A protein surface crowded with glutamates poses a difficult problem: a binder must compensate the charges it shields from water while also covering the nonpolar side chains beside them. This largely helical site belonged to a co-chaperone DjlA N-terminal domain-containing protein from Parabacteroides, and the binder was a nanobody. Every structure and binding outcome described here came from computation rather than experiment.

Target sequence: MGLFDLFRSKANEEKTPQGSMAELYSDLTMGQKYSIMQLYSFCNVTCFENFKNSKVSYEILMAASNSLGVTIQQANKYFETHGQFENLMMQMSSIDDKSILDILLLDYMKMIALSNEEKRAQRCELITNVYEELGYTEDDIIERIEKATAMARMFNL

Starting nanobody: QVQLQESGGGLVQPGGSLRLSCAASGFINRNSGRRWYRQAPGEEREFVAFIGWFRGRTNYADSVKGRFTISRDNGKNTLYLQMNSLKPEDTAVYFCVASSRGFGRSWGQGTQVTVSS

Predicted starting complex, target first:
Amino acid sequence: MGLFDLFRSKANEEKTPQGSMAELYSDLTMGQKYSIMQLYSFCNVTCFENFKNSKVSYEILMAASNSLGVTIQQANKYFETHGQFENLMMQMSSIDDKSILDILLLDYMKMIALSNEEKRAQRCELITNVYEELGYTEDDIIERIEKATAMARMFNL
Amino acid sequence: QVQLQESGGGLVQPGGSLRLSCAASGFINRNSGRRWYRQAPGEEREFVAFIGWFRGRTNYADSVKGRFTISRDNGKNTLYLQMNSLKPEDTAVYFCVASSRGFGRSWGQGTQVTVSS
Repeated sequence: MGLFDLFRSKANEEKTPQGSMAELYSDLTMGQKYSIMQLYSFCNVTCFENFKNSKVSYEILMAASNSLGVTIQQANKYFETHGQFENLMMQMSSIDDKSILDILLLDYMKMIALSNEEKRAQRCELITNVYEELGYTEDDIIERIEKATAMARMFNL
Repeated sequence: QVQLQESGGGLVQPGGSLRLSCAASGFINRNSGRRWYRQAPGEEREFVAFIGWFRGRTNYADSVKGRFTISRDNGKNTLYLQMNSLKPEDTAVYFCVASSRGFGRSWGQGTQVTVSS
């Protein structure tokens, strides 16, 4: 085994689901998990966007990564070969357990609330479009995001 | 840049019908749904109807459910709202909404619907 093969082997090791949410996600397919992680990636606040808020956003992202047992890199690689929003919607629409969708929405709303003004509008529209296709009402989603945003502003976030 | 133009509004008696159209010019993000909103004088804009891009799922405000039907013509890049059994409380300016590049929302100028006895 060459040095590059060793590095590739370690980089490709499957991550084991961890944390209190791991059992809830245990029946999800890998495609569903990658789709969930892709939405986390779209919502993630980077240090270039907002250094302070990126720390909180990253904690949310990593908790999800640990609970699902998948990385952003794995999700990105999956969508390079299967990737289009149509495939993401197919995977999300196949999630039977609505409580999973509700938990995910809460995390996405928190990350959206941490976003700068321009990115917040874009991420809100993306998540609203995804969840409306899943049968959620737009007014309920937008109201929840607006409340989360107001809370973030109150605590100087 | 997308431009949206609503048409088909007008004056109608209670119980009547109207069909609204929304023509789009320019780029529309095909991976997002299309929507109708309305705004009565002195009120905030309120959601009326949604049609999805993925499987054509439709959602309606409770106040219009069963009376209004949203549809689209993929070939003409046109959105429709069939409005039946109109009531005075349906009086408003009706707007269509589409997503542009980067998921920004674009709004039309609106078309007036007036339902009066």

Numbering runs sequentially along each chain and follows no antibody scheme. In the starting model, the binder's R35 and R105 met a glutamate cluster formed by the target's E125, E132 and E138, while the binder's W53 and F54 lay on a patch around the target's F85, M89 and M90. Each step altered the template, meaning the best design up to that point.

## Step 1: F50Q

F50Q, in CDR2, was strongly disfavored by the calculation. The phenylalanine had rested against the target's E132, whereas glutamine left no reliable model of the complex. A flexible amide probably could not replace the ring as a cover for the glutamate's hydrocarbon stem. The starting design remained the template.

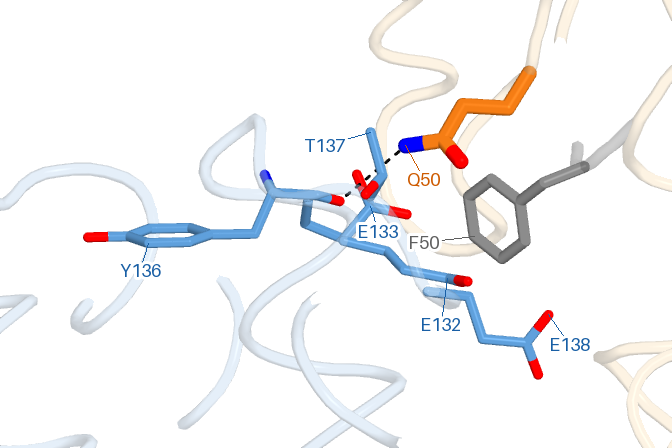
F50Q near the target's E132, E133 and E138, with the old side chain gray, the new one orange and target residues blue. Each close-up shows one of several predicted models, with close polar atoms joined by dashes; the text follows the consensus of the predictions, so the two can differ.

## Step 2: G52S

With G52S, also in CDR2, predicted binding was far weaker. Glycine had only grazed the target's E133, and the serine variant could not be placed with confidence. There may have been no room for a side chain, or the loop may have needed glycine's backbone freedom. G52 stayed.

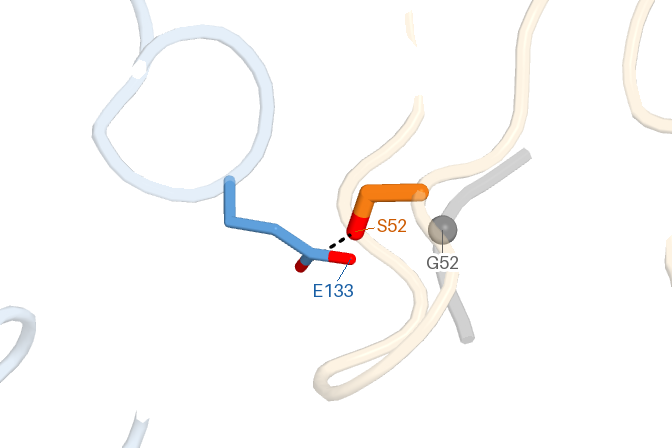
G52S beside the target's E133.

## Step 3: R105H

The CDR3 substitution R105H came out far behind in the prediction. Arginine had formed salt bridges with the target's E125 and E138; histidine gave no dependable arrangement. Shorter and mostly uncharged at neutral pH, it was presumably unable to bridge these carboxylates. Arginine was retained.

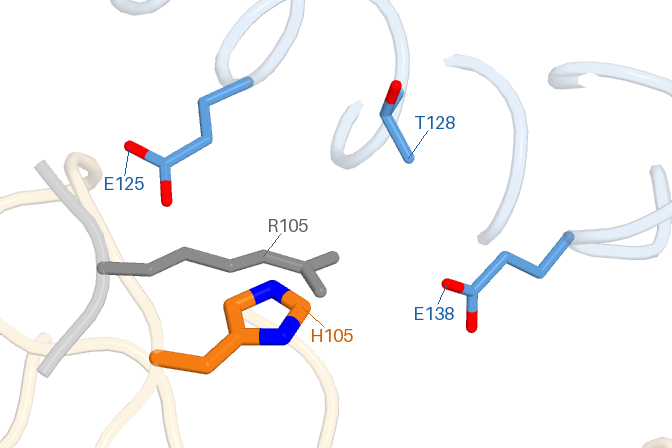
R105H with the target's E125, T128 and E138.

## Step 4: F103Y

F103Y, in CDR3, was favored by the calculation. Phenylalanine had packed against the target's F85, E125 and L126, and tyrosine kept E125 and L126 while exchanging F85 for Q122. A ring with a polar tip plausibly suited this border between leucine and polar residues, although no new hydrogen bond appeared. This variant became the template.

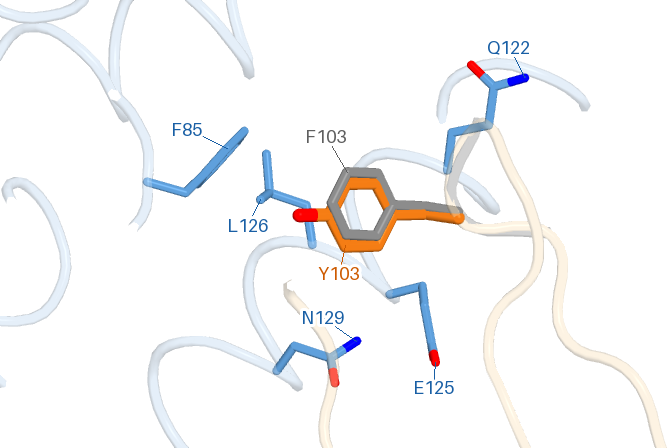
F103Y among the target's F85, Q122, E125, L126 and N129.

## Step 5: F50L

F50L was predicted to be very harmful. Leucine still touched the target's E132, as phenylalanine had, but the binder's R35 lost its salt bridge to the target's E138. Nonpolar character alone thus seemed insufficient, and the flat ring may also have helped position that arginine. The template kept F50.

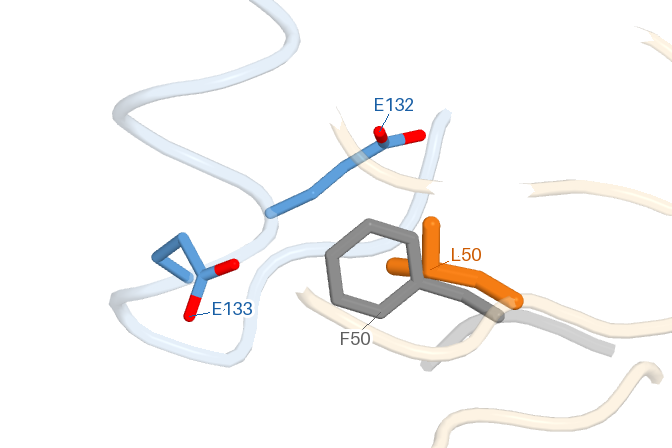
F50L next to the target's E132 and E133.

## Step 6: S99G

Predicted binding was much weaker after S99G in CDR3. Serine had hydrogen-bonded to the target's E125, while glycine made no lasting contact, and the nanobody shifted. The binder's N29 and W53 found new hydrogen bonds, but its G33, R35 and Y37 lost polar links to the target's N129, E125 and E138, respectively. The small hydroxyl apparently helped hold a wider network in register, and S99 was kept.

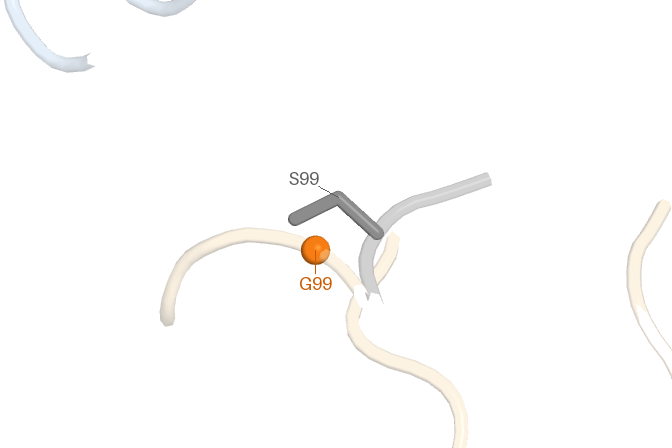
S99G, with the old binder laid onto the new pose and no target residue close enough to draw.

## Step 7: F54L

The calculation heavily disfavored F54L in CDR2. Phenylalanine had lain on the target's M89 and M90, with its backbone hydrogen-bonded to the target's E133. Leucine yielded no trustworthy complex, perhaps because pliable, sulfur-containing methionines pack better against a broad aromatic face. The substitution was dropped.

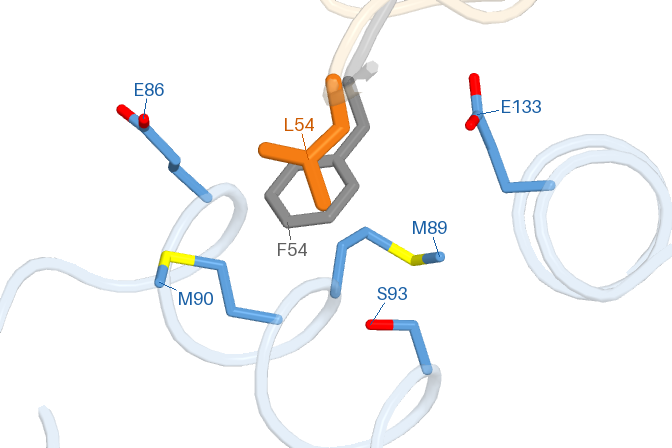
F54L with the target's E86, M89, M90, S93 and E133.

## Step 8: S32G

S32G, in CDR1, fell well behind in the prediction. Serine had merely brushed the target's N129, yet with glycine the binding position became uncertain. So light a contact hardly explained the loss; a second consecutive glycine may have loosened the loop. The template was unchanged.

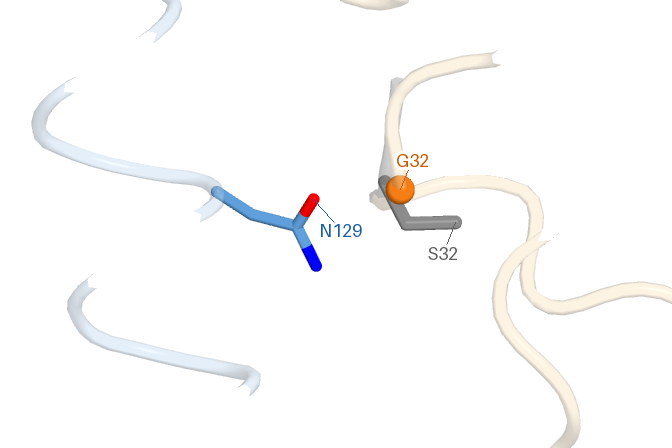
S32G near the target's N129.

## Step 9: N59D

N59D, in CDR2, made predicted binding far weaker. Neither residue held a steady contact with the target, but the nanobody moved. Despite new hydrogen bonds from its N29 and W53, its G33 lost the bond to the target's N129 and its R35 the salt bridge to the target's E125. Repulsion between the added negative charge and the acidic surface was a plausible cause. N59 stayed.

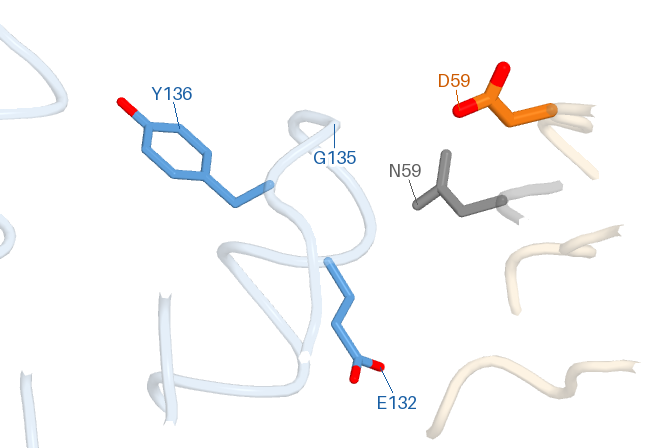
N59D and the target's E132, G135 and Y136.

## Step 10: R30P

R30P, in CDR1, came out ahead in the prediction. Neither arginine nor proline engaged the target consistently, so contacts did not account for the gain. Proline restricts the backbone and may have steadied the loop in a suitable shape. The template now carried R30P/F103Y.

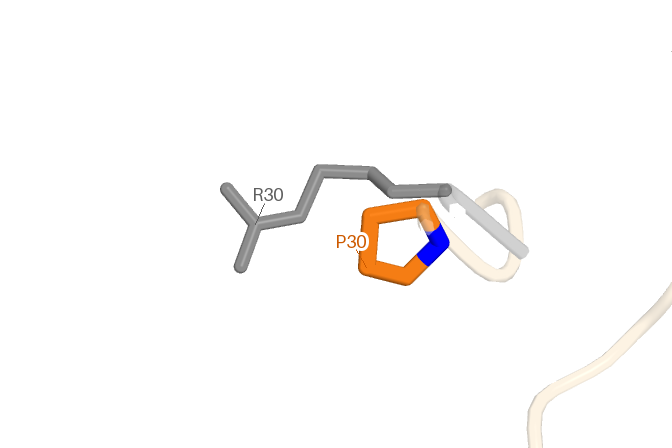
R30P, with no target residue close enough to draw.

## Step 11: F54L

Applied to the new template, F54L was again strongly disfavored by the calculation. Here the ring had covered the target's E86 as well as M89 and M90, and leucine once more left the complex unresolved. The preference for phenylalanine therefore held in both backgrounds, and F54 remained.

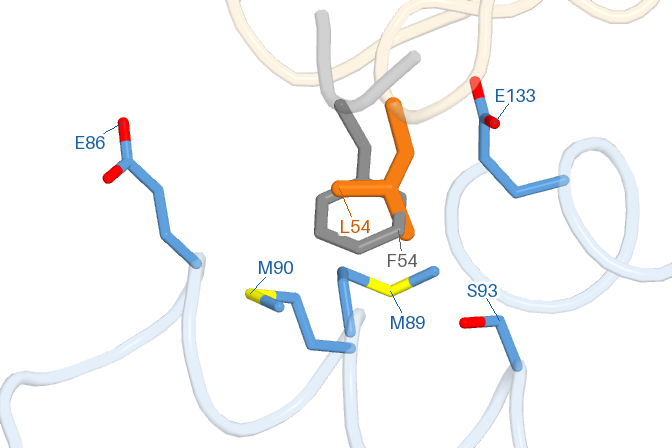
F54L in the P30 template, with the target's E86, M89, M90, S93 and E133.

## Step 12: G102F

The CDR3 substitution G102F was predicted to do great harm. Glycine had made only glancing contact with the target's Q122, and phenylalanine produced no credible placement. A bulky ring probably crowded the target helix or distorted the turn presenting the binder's Y103. It was not carried forward.

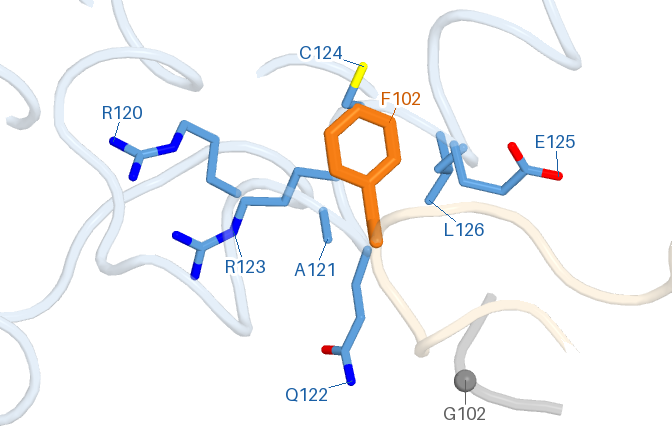
G102F laid onto the earlier design's pose, beside target residues R120 to L126.

## Step 13: Y103Q

Predicted binding was weaker with Y103Q. Tyrosine had packed against the target's Q122, E125 and L126, whereas glutamine kept no regular contact. The binder's R35 and S99 gained hydrogen bonds to the target's N129, without making up the difference. Together with step 4, this suggested that polarity helped here only when carried on a ring. Y103 was retained.

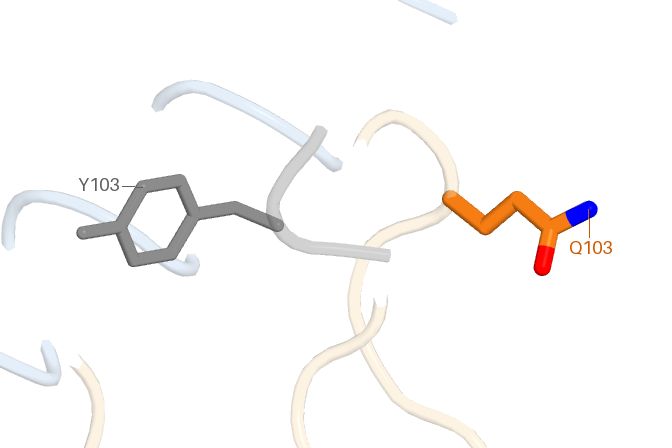
Y103Q, with the old binder laid onto the new pose and no target residue within drawing range.

## Step 14: R35P

R35P, in CDR1, finished far behind in the prediction. Arginine had formed salt bridges with the target's E125, E132 and E138; proline scarcely reached E132. The nanobody shifted, and although its R105 now paired with E132, its G33 lost the bond to the target's N129 and its R57 lost packing on the target's E133 and G135. Proline removed a central positive charge and may also have disturbed the strand. R35 stayed.

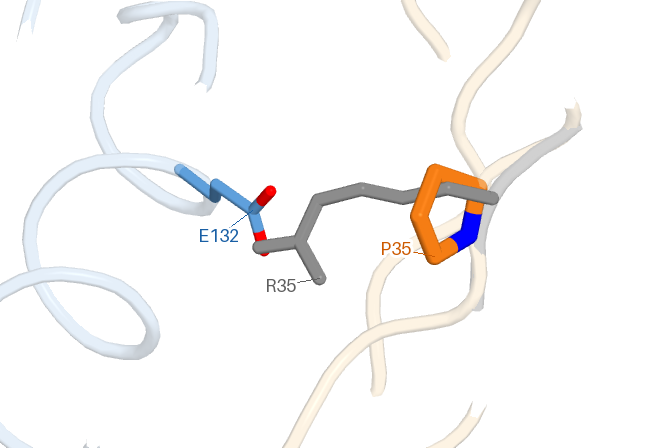
R35P near the target's E132, with the old binder laid onto the new pose.

## Step 15: G33F

G33F, in CDR1, was sharply disfavored by the calculation. The glycine backbone had hydrogen-bonded to the target's N129, and with phenylalanine no convincing complex formed. Such a close main-chain approach likely left no space for a ring. The template kept its glycine.

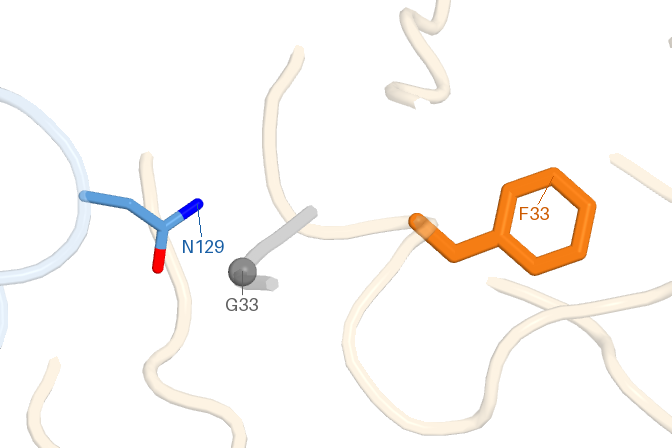
G33F laid onto the earlier design's pose, beside the target's N129.

## Step 16: F50I

With F50I, predicted binding was much weaker. In place of phenylalanine's packing on the target's E132, isoleucine left no well-defined binding position. Glutamine, leucine and isoleucine had all fallen short, pointing to a need for the ring's size and flatness. F50 remained.

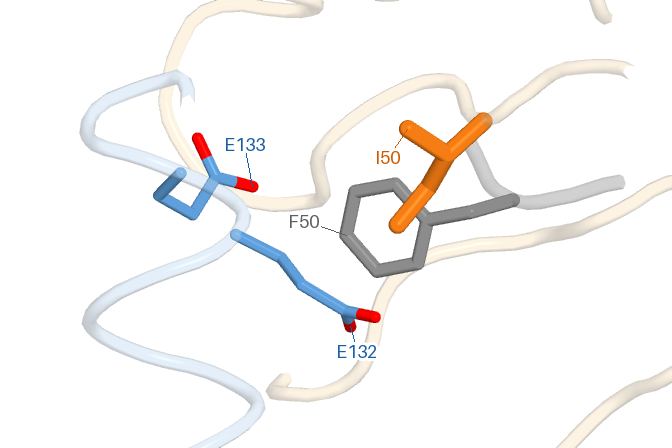
F50I beside the target's E132 and E133.

## The resulting design

The best design carried R30P/F103Y. It came out far ahead of the starting nanobody in the prediction, and its interface was modelled with confidence.

Final nanobody: QVQLQESGGGLVQPGGSLRLSCAASGFINPNSGRRWYRQAPGEEREFVAFIGWFRGRTNYADSVKGRFTISRDNGKNTLYLQMNSLKPEDTAVYFCVASSRGYGRSWGQGTQVTVSS

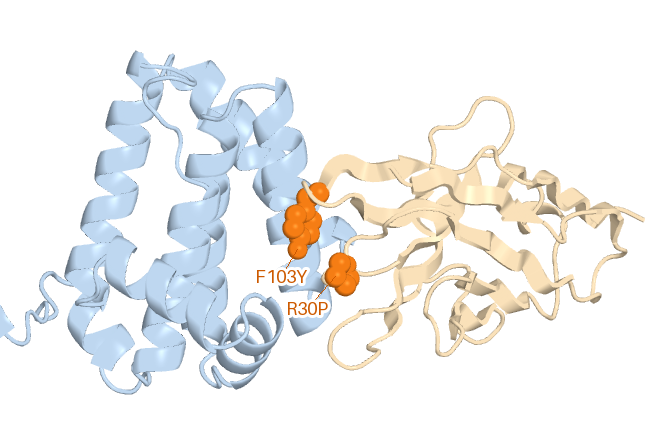
The whole final complex, with the target pale blue, the binder pale orange and the side chains that differ from the start as orange spheres.

## What the target asked of a binder

The predictions favored long, positive side chains at binder positions 35 and 105, facing the target's E125, E132 and E138, supported by the hydroxyl of the binder's S99. They favored aromatic rings around this charged center: the binder's F50 on the target's E132, F54 on M89 and M90, and Y103 on Q122, E125 and L126. The binder's N31, Y37, W53 and R57 also contributed contacts but were never varied.

In the binder's loops, the calculation preferred glycine at 33, 52 and 102, serine at 32 and proline at 30. It disfavored replacing rings with aliphatic or amide side chains, adding bulk where the backbone ran close to the target, removing the arginines that met the glutamate cluster, and placing a negative charge at binder position 59.